# Substitutions in a minibinder against HlyU

The target was the transcriptional activator HlyU from Gammaproteobacteria: MLGKWFKSLLGGSSSDDGSASGQGGPADTAATIEYQGFSIEAAPIPEGGQFRTAGFISGDNDGESKRIQFIRADTTGDRDSAIEHSLAKGKQIVDEQGKALLKRDYL

The starting design was a helical minibinder of 66 residues: SIEEELEDAFVQVEYVAKKKGISDKKFERVIKKVAKKAKSKEEAIKLLREIRREIHNNGDIFDFEQ

Computed backbone of the complex, before any changes:
């Protein structure tokens, strides 16, 4: 839960009602693409009737398989749009970071 | 934008805190300390990323000043 004083630092407000969370069932990954040698999974997070842009990027780091989650603040009200946004964000992360992304603990 | 980066950093901390079982009260206390200590949005982002790393690596928040 985010306090109102911290939101004033951000210049906005947010809903903290999580009563609608989990309505999408148990499926973690809604779509997967291959991009520049990485596997990008769209796995938007249901929150309060919306879907947060999120997913995973997987690749090989010195013979070890790595799968790293990315999460963004953006939400959409449509599951299909959230999938598209999550895949697009994953491609952007790969474009910006390349193979070095596999050595990070956050994306 | 800096505002987007701040929001991204915050939601990442919130997510890992919930995943690792950090209580809402502890999370709120830590976030209040960030808001009081940070002199800029850039500093707030840096602090949030350090806290996220601490939760990710250790499963808990020890005072964010070591």
């Amino acid at each position: 839960m985010l306090g109102k004083w911290f939101k004033s630092l951000l210049g906005g407000s947010s809903s903290d009602d999580g009563s609608a969370s989990g309505q999408g069932g148990p499926a973690d990954t809604a779509a997967t693409i291959e991009y520049q040698g990485f596997s990008i999974e769209a796995a938007p997070i249901p929150e309060g009737g919306q879907f947060r842009t999120a997913g995973f990027i997987s690749g090989d780091n010195d013979g070890e398989s790595k799968r790293i989650q990315f999460i963004r603040a953006d939400t959409t009200g449509d599951r299909d749009s959230a999938i598209e946004h999550s895949l697009a964000k994953g491609k952007q992360i790969v474009d910006e970071q390349g193979k070095a992304l596999l050595k990070r603990d956050y994306l | 934008s800096i505002e987007e980066e701040l929001e991204d950093a915050f939601v990442q901390v919130e997510y890992v805190a919930k995943k690792k079982g950090i209580s809402d009260k502890k999370f709120e206390r830590v976030i209040k300390k960030v808001a009081k200590k940070a002199k800029s949005k850039e500093e707030a982002i840096k602090l949030l990323r350090e806290i996220r790393r601490e939760i990710h690596n250790n499963g808990d928040i020890f005072d964010f000043e070591q």

The binder's first helix lay across the target's strands and an adjoining loop. Its Asp8 formed a salt bridge with target Arg72 and a hydrogen bond to the Ala73 backbone, its Val11 rested against target Arg52 and Ala73, and its Tyr15 covered target Ile45, Gln69 and Ile71. Binder Phe10, Ile31 and Lys32 met the hydrophobic N-terminal helix of the target, while binder Arg52, on the third helix, reached Asp105 and Tyr106 at the target's C-terminal end.

All structures and outcomes here came from computer models, and none was checked by experiment. Each round made substitutions in the working design, the best binder up to that point, and was judged against it.

## Round 1: alanine 9 to arginine, lysine 18 to arginine, arginine 49 to valine

The modelled interaction got stronger, and this variant became the working design. On the first helix, Arg18 hydrogen-bonded to the backbone of target Gly22, where lysine had made no lasting contact. Arg9 brought positive charge near target Arg72 and Arg104, normally a liability, and Val49, on the third helix, gave up a faint contact with target Tyr106. The binder also shifted, so the gain could not be assigned to any one substitution.

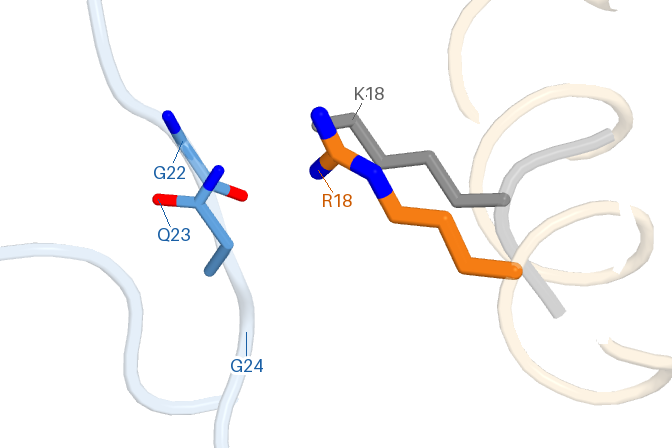
Lysine 18 to arginine beside target Gly22, Gln23 and Gly24, with the old side chain gray, the new one orange and target residues blue. Only one of the repeated predictions is pictured each time, with dashes for its possible hydrogen bonds; some don't hold up in repeat predictions, and the text doesn't count them.

## Round 2: lysine 41 to phenylalanine

Predicted binding stayed about the same, and the working design was retained. Lys41, on the third helix, had rested against target Leu10 and hydrogen-bonded to its backbone. In a shifted pose, phenylalanine met target Leu2 instead, while binder Phe10 moved from target Leu2 and Gly3 to Leu9. One set of hydrophobic contacts seemed to have been traded for another.

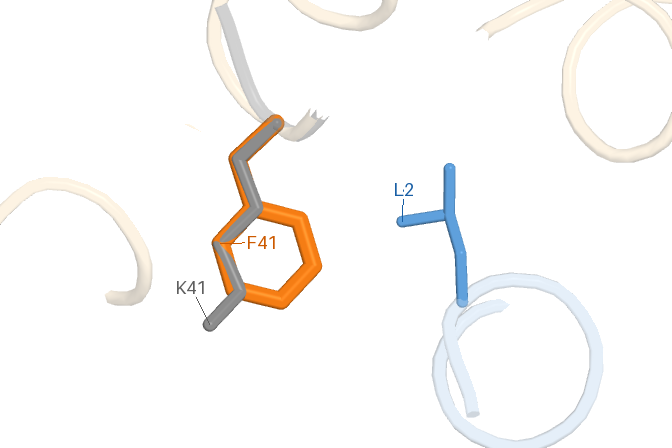
Lysine 41 to phenylalanine near target Leu2, with the old binder superimposed on the new pose.

## Round 3: glutamate 4 to glutamine, aspartate 24 to lysine, arginine 52 to tryptophan

This combination made the modelled interaction much stronger and was carried forward. Binder Arg52 had touched target Tyr106 but sat near the like charge of target Arg104. Tryptophan removed that charge and laid a broad ring against target Asp105 and Tyr106. Gln4 and Lys24 made only glancing contacts, near target Asp74 and Asp16–Asp17 respectively, where shedding negative charge may have helped.

The pose moved too, bringing binder Arg9 against target Tyr106 and into a hydrogen bond with the Leu107 backbone. Tryptophan was a plausible contributor, though this round did not isolate it.

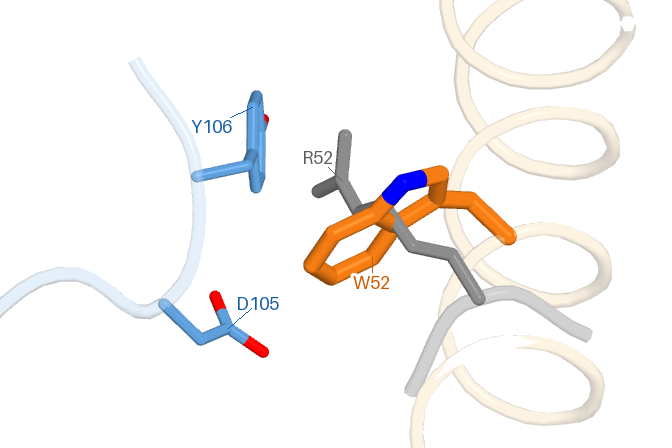
Arginine 52 to tryptophan beside target Asp105 and Tyr106.

## Round 4: lysine 41 to phenylalanine

On the new working design, this substitution again left the modelled interaction essentially unchanged and was set aside. Lysine now lay against target Leu2, and phenylalanine reached both Leu2 and Trp5. The hydrocarbon stem of lysine apparently served as well as a ring here.

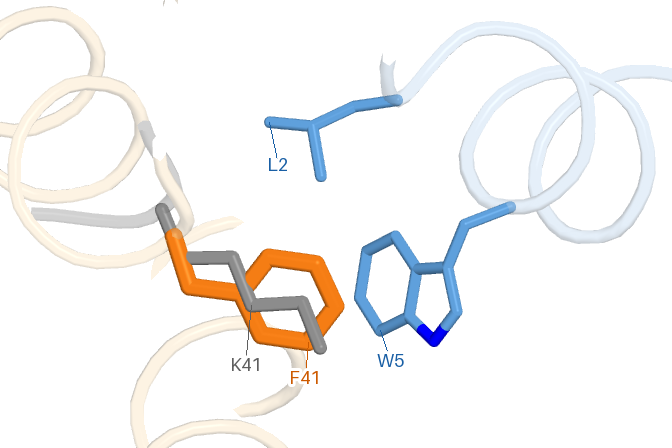
Lysine 41 to phenylalanine beside target Leu2 and Trp5.

## Round 5: glutamine 12 to glutamate, tyrosine 15 to phenylalanine, valine 49 to glutamate

The modelled interaction became far weaker, and the variant was dropped. No reliable pose emerged, leaving only the old contacts to reason from. Binder Gln12 and Val49 had both touched target Tyr106, so the glutamates may have put poorly tolerated charge near that ring and the acidic Asp105. Binder Tyr15, over target Ile45 and Ile71, lost only its hydroxyl, at a cost that could not be separated out.

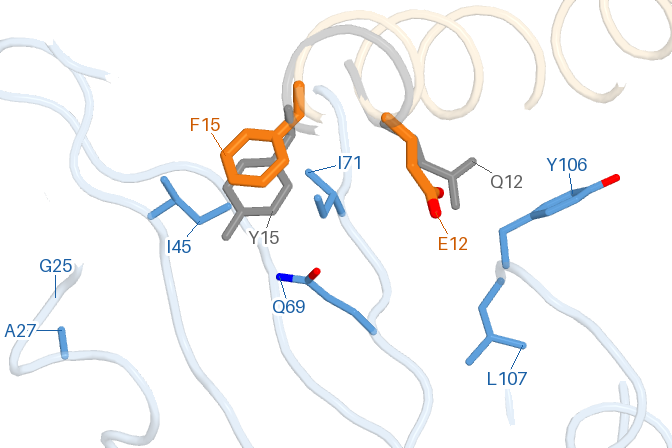
Tyrosine 15 to phenylalanine and glutamine 12 to glutamate, with target Ile45, Gln69, Ile71 and Tyr106 among the residues drawn.

## Round 6: phenylalanine 27 to aspartate

Predicted binding fell sharply, with no dependable placement of the binder, so Phe27 stayed. This second-helix residue had only grazed target Leu10, too little to explain the loss. Replacing a large hydrophobic ring with a charge may have disturbed the binder's own core.

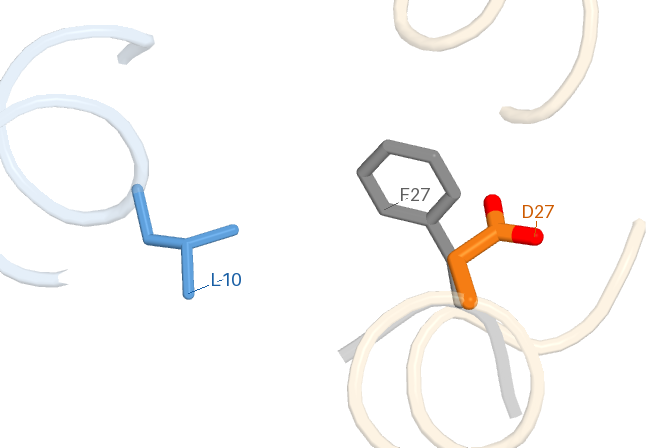
Phenylalanine 27 to aspartate near target Leu10, with the variant superimposed on the earlier design's pose.

## Round 7: alanine 44 to tryptophan

The modelled interaction held roughly level, and the working design stood. Ala44, on the third helix, had brushed target Leu2 and Phe6, but tryptophan found no consistent partner. The pose shifted, separating binder Leu6 from target Trp5 and binder Ala35 from target Phe6. Extra bulk bought no extra packing.

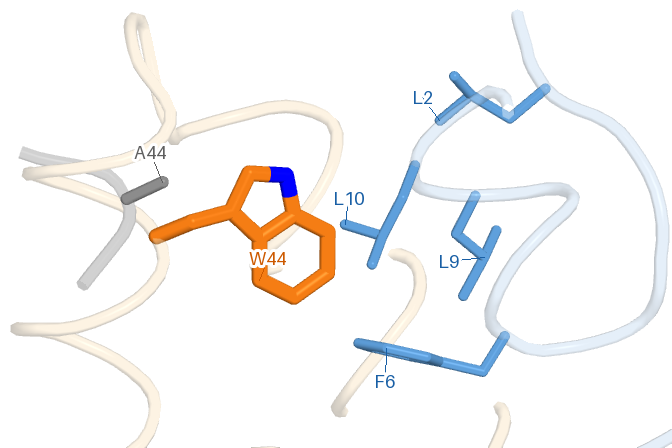
Alanine 44 to tryptophan with target Leu2, Phe6, Leu9 and Leu10.

## Round 8: aspartate 8 to methionine, arginine 18 to tyrosine, lysine 24 to serine

Together these greatly weakened the modelled interaction, left the pose uncertain and were discarded. Binder Asp8 had paired with target Arg72 and hydrogen-bonded to the Ala73 backbone, while binder Arg18 had by now paired with target Glu47. Neither methionine nor tyrosine can form a salt bridge, so the first helix probably lost its charged anchors. Binder Lys24 had been only marginally involved.

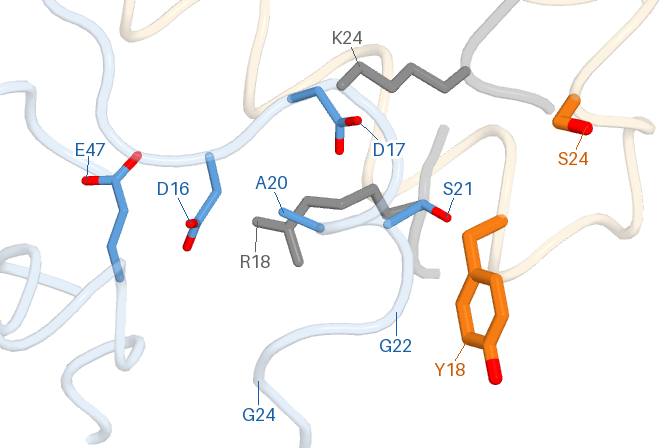
Arginine 18 to tyrosine and lysine 24 to serine, with target Asp16, Asp17, Ser21 and Glu47 among the residues drawn.

## Round 9: arginine 9 to methionine

Little changed in predicted strength, and arginine was kept. Methionine preserved the contact with target Tyr106, losing both the hydrogen bond to the Leu107 backbone and the like charge beside target Arg72. Binder Gln12 also moved from target Tyr106 to Ile71. Positive charge was evidently dispensable at position 9.

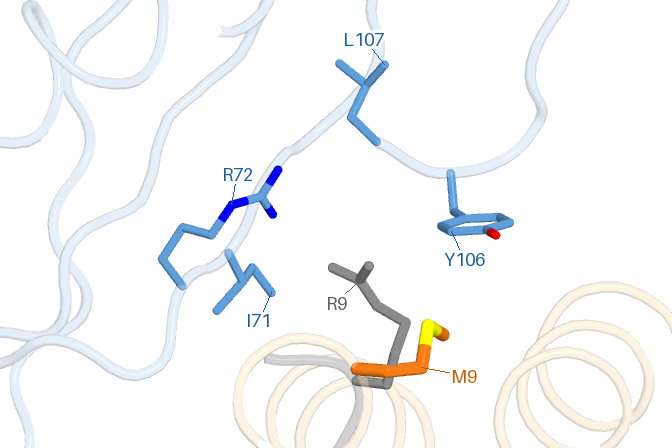
Arginine 9 to methionine among target Ile71, Arg72, Tyr106 and Leu107.

## Round 10: tryptophan 52 to phenylalanine

The modelled interaction got weaker, so tryptophan remained. Phenylalanine touched the same target residues, Asp105 and Tyr106, but its smaller ring presumably covered them less fully. As a single substitution, this showed that tryptophan itself mattered to the prediction.

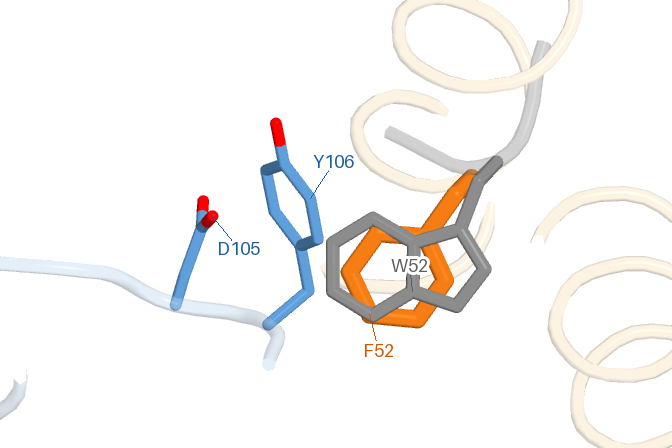
Tryptophan 52 to phenylalanine against target Asp105 and Tyr106.

## Round 11: glutamate 3 to aspartate, isoleucine 31 to valine, tryptophan 52 to asparagine

A much weaker modelled interaction ruled this variant out. Asn52 still met target Tyr106 but no longer Asp105, and neighbouring binder Arg53 lost its salt bridge to that aspartate. Val31, on the second helix, kept its contact with target Phe6, and Asp3 gave up a slight touch on target Trp5. Given round 10, losing the tryptophan was the likeliest cause, though the others may have contributed.

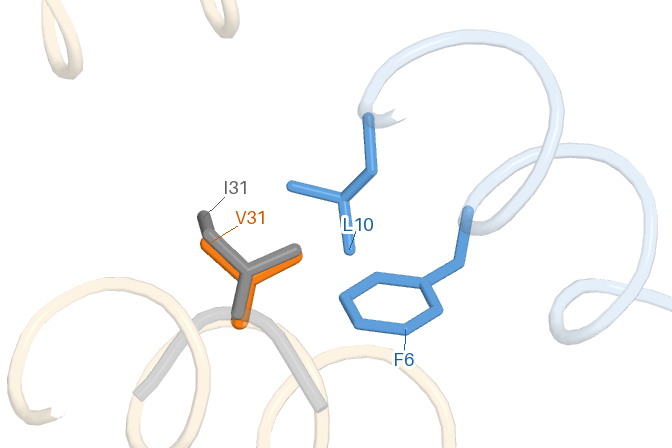
Isoleucine 31 to valine beside target Phe6 and Leu10.

## Round 12: arginine 9 to lysine

Predicted binding weakened greatly, and lysine was not adopted. It stayed against target Tyr106 but lacked arginine's hydrogen bond to the Leu107 backbone. Methionine had lost the same bond without penalty, so the contacts did not explain this result.

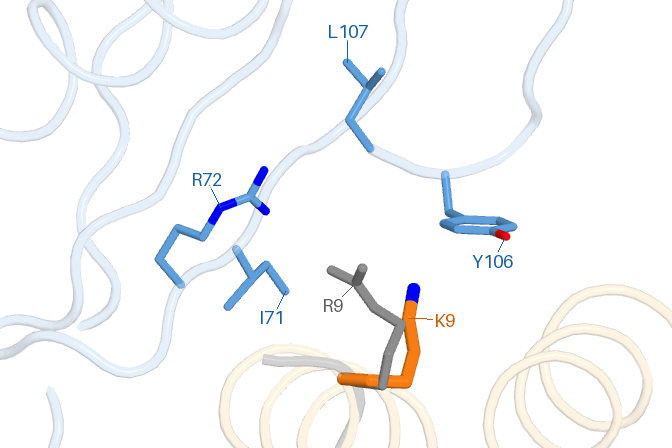
Arginine 9 to lysine among target Ile71, Arg72, Tyr106 and Leu107.

## Round 13: leucine 6 to phenylalanine, glutamate 7 to leucine, aspartate 8 to glycine

The modelled interaction was far weaker, no trustworthy pose was found, and the working design stayed in place. Binder Leu6 had lain against target Trp5 and Phe6, and binder Glu7 against Trp5. Glycine removed the salt bridge to target Arg72 and may also have loosened the first helix. As in round 8, Asp8 was implicated without being tested alone.

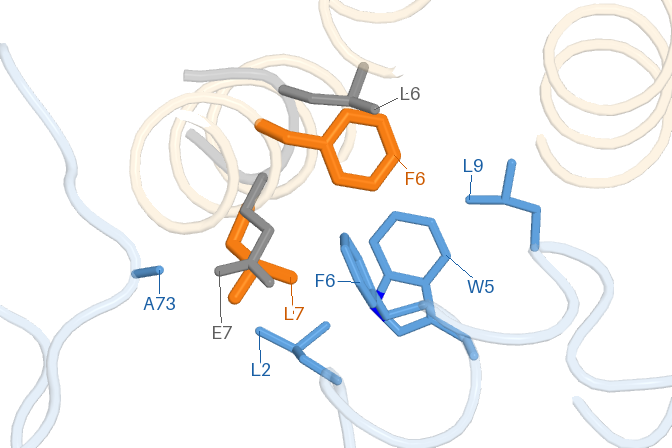
Leucine 6 to phenylalanine and glutamate 7 to leucine near target Leu2, Trp5, Phe6, Leu9 and Ala73.

## Round 14: valine 11 to alanine

This substitution strengthened the modelled interaction and entered the working design. Alanine kept valine's contacts with target Arg52 and Ala73, and binder Gln12 gained one with target Ile71. The smaller side chain, which also suits a helix better, may have let the first helix settle more closely onto the target.

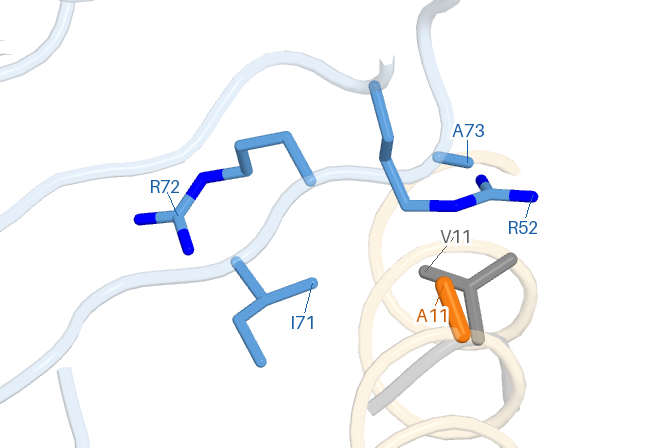
Valine 11 to alanine among target Arg52, Ile71, Arg72 and Ala73.

## Round 15: leucine 6 to isoleucine, glutamate 14 to aspartate, alanine 35 to valine

The computed interaction was about as strong as before, and nothing was carried forward. As the pose shifted, binder residue 6 moved from target Trp5 to Phe6, and residue 35, on the second helix, from target Phe6 to Leu9. Asp14 touched target Leu2 but remained near the like charge of target Glu47. The target's N-terminal helix again seemed to accept alternative packing.

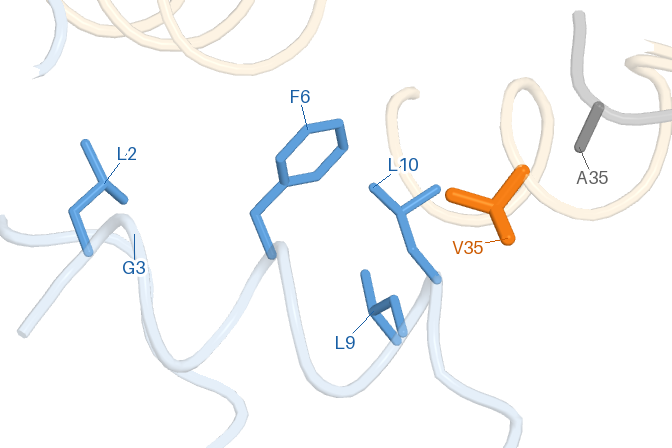
Alanine 35 to valine with target Leu2, Gly3, Phe6, Leu9 and Leu10.

## Round 16: isoleucine 31 to phenylalanine

Predicted binding got weaker, and isoleucine was retained. Ile31 had sat against target Phe6, whereas the ring met target Leu9. Binder Phe10 lost contact with target Leu10, and binder Gln12 with target Ile71. Phenylalanine was probably too bulky for the spot beside target Phe6, which both isoleucine and valine had occupied.

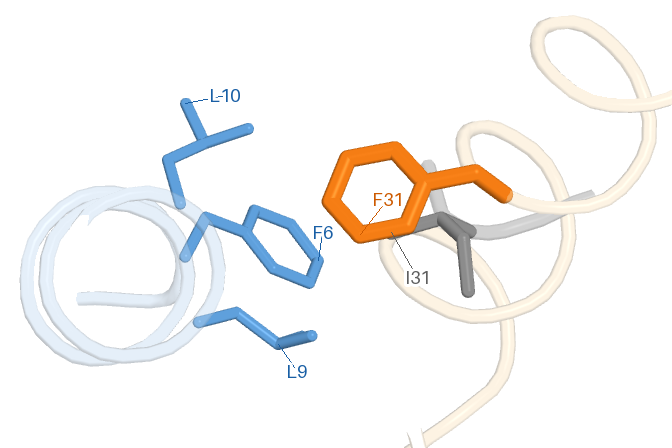
Isoleucine 31 to phenylalanine beside target Phe6, Leu9 and Leu10.

## Round 17: glutamine 12 to threonine, glutamate 14 to asparagine, serine 40 to valine

The modelled interaction weakened, so the set was dropped. Binder Gln12 had spanned target Ile71 and Tyr106. The shorter threonine kept Ile71 and hydrogen-bonded to its backbone, but no longer reached Tyr106. Asn14 removed the like charge near target Glu47, and Val40, in a binder loop, only skimmed target Leu2, as serine had. Lost reach at position 12 was one possible cause.

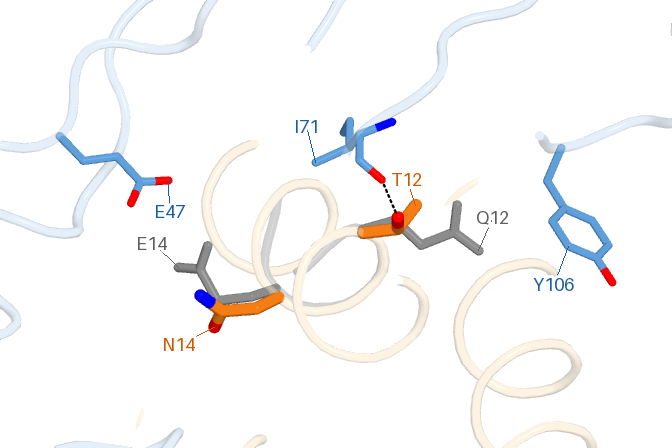
Glutamine 12 to threonine and glutamate 14 to asparagine with target Glu47, Ile71 and Tyr106.

## Round 18: glutamate 7 to lysine, glutamine 12 to serine, glutamate 14 to alanine

Here the modelled interaction became much weaker, and the working design was kept. Ser12 hydrogen-bonded to the backbone of target Ile71 but packed against neither Ile71 nor Tyr106. Lys7, like the glutamate before it, made only slight contact with target Ala73. Ala14 lost the like charge near target Glu47, which again did not rescue the variant. The pattern fitted a need for length at position 12, without proving it.

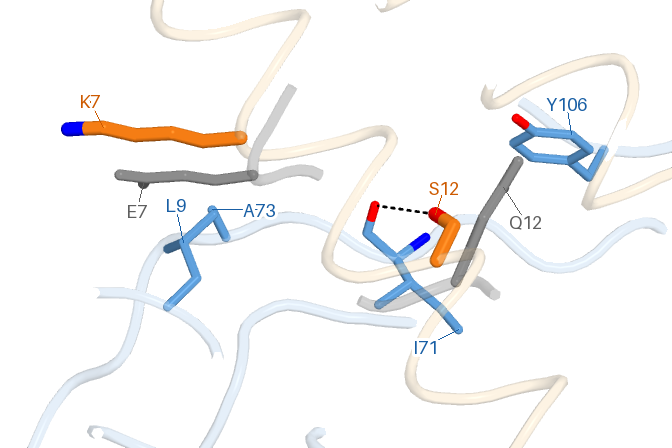
Glutamine 12 to serine and glutamate 7 to lysine with target Leu9, Ile71, Ala73 and Tyr106.

## Round 19: alanine 11 to aspartate, tyrosine 15 to leucine, alanine 35 to methionine

Predicted binding dropped steeply, the binder could not be placed with confidence, and the variant was set aside. Aspartate put charge into the apparently tight space against target Arg52 and Ala73, leucine removed the ring over target Ile45 and Ile71, and methionine added bulk beside target Phe6. Any of these could have been responsible.

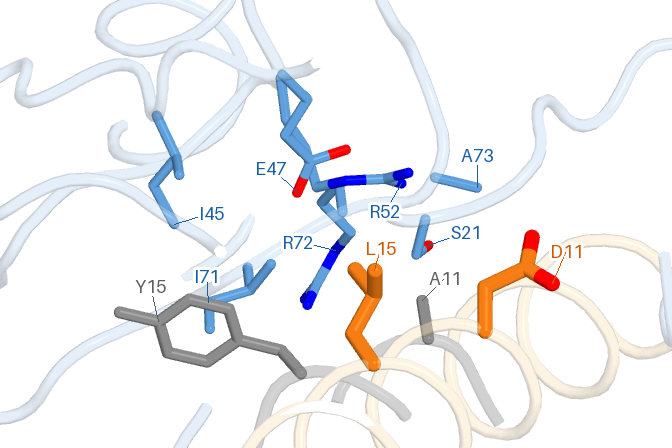
Tyrosine 15 to leucine and alanine 11 to aspartate, with target Ile45, Arg52, Ile71 and Ala73 among the residues drawn.

## The final design and what the target favors

The best design was the one from round 14: SIEQELEDRFAQVEYVARKKGISKKKFERVIKKVAKKAKSKEEAIKLLVEIWREIHNNGDIFDFEQ

It combined Gln4, Arg9, Ala11, Arg18, Lys24, Val49 and Trp52. Its modelled interaction was far stronger than that of the starting design, and its interface was predicted with confidence.

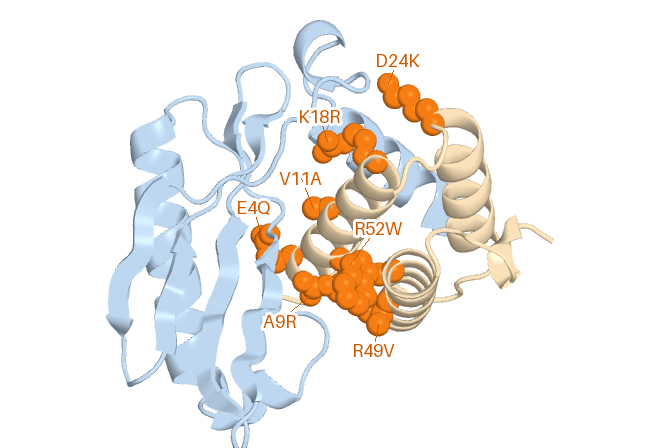
The whole final complex, with the target pale blue, the binder pale orange and side chains that differ from the start shown as orange spheres.

The predictions favored a first helix held by opposite charges, with binder Asp8 at target Arg72 and binder Arg18 at target Glu47. Between these, they favored a small alanine at 11 against target Arg52 and Ala73, a glutamine at 12 long enough to span target Ile71 and Tyr106, and tyrosine at 15 over target Ile45 and Ile71. Of these positions, only 11 was tested alone.

At the target's C-terminal end, the models preferred the large ring of binder Trp52 against Asp105 and Tyr106, supported by binder Val49 on Tyr106 and a salt bridge from binder Arg53 to Asp105. Arginine or methionine served at binder position 9. The target's N-terminal helix was met by hydrophobic binder residues, including Leu6, Phe10, Ile31, Val34 and Ala35, and added bulk at 41 or 44 brought no predicted gain.

The single substitutions predicted to weaken binding were lysine at 9, aspartate at 27, and phenylalanine at 31 or 52. Less directly, the predictions argued against removing Asp8, shortening Gln12, replacing Tyr15 or adding acidic side chains beside target Tyr106.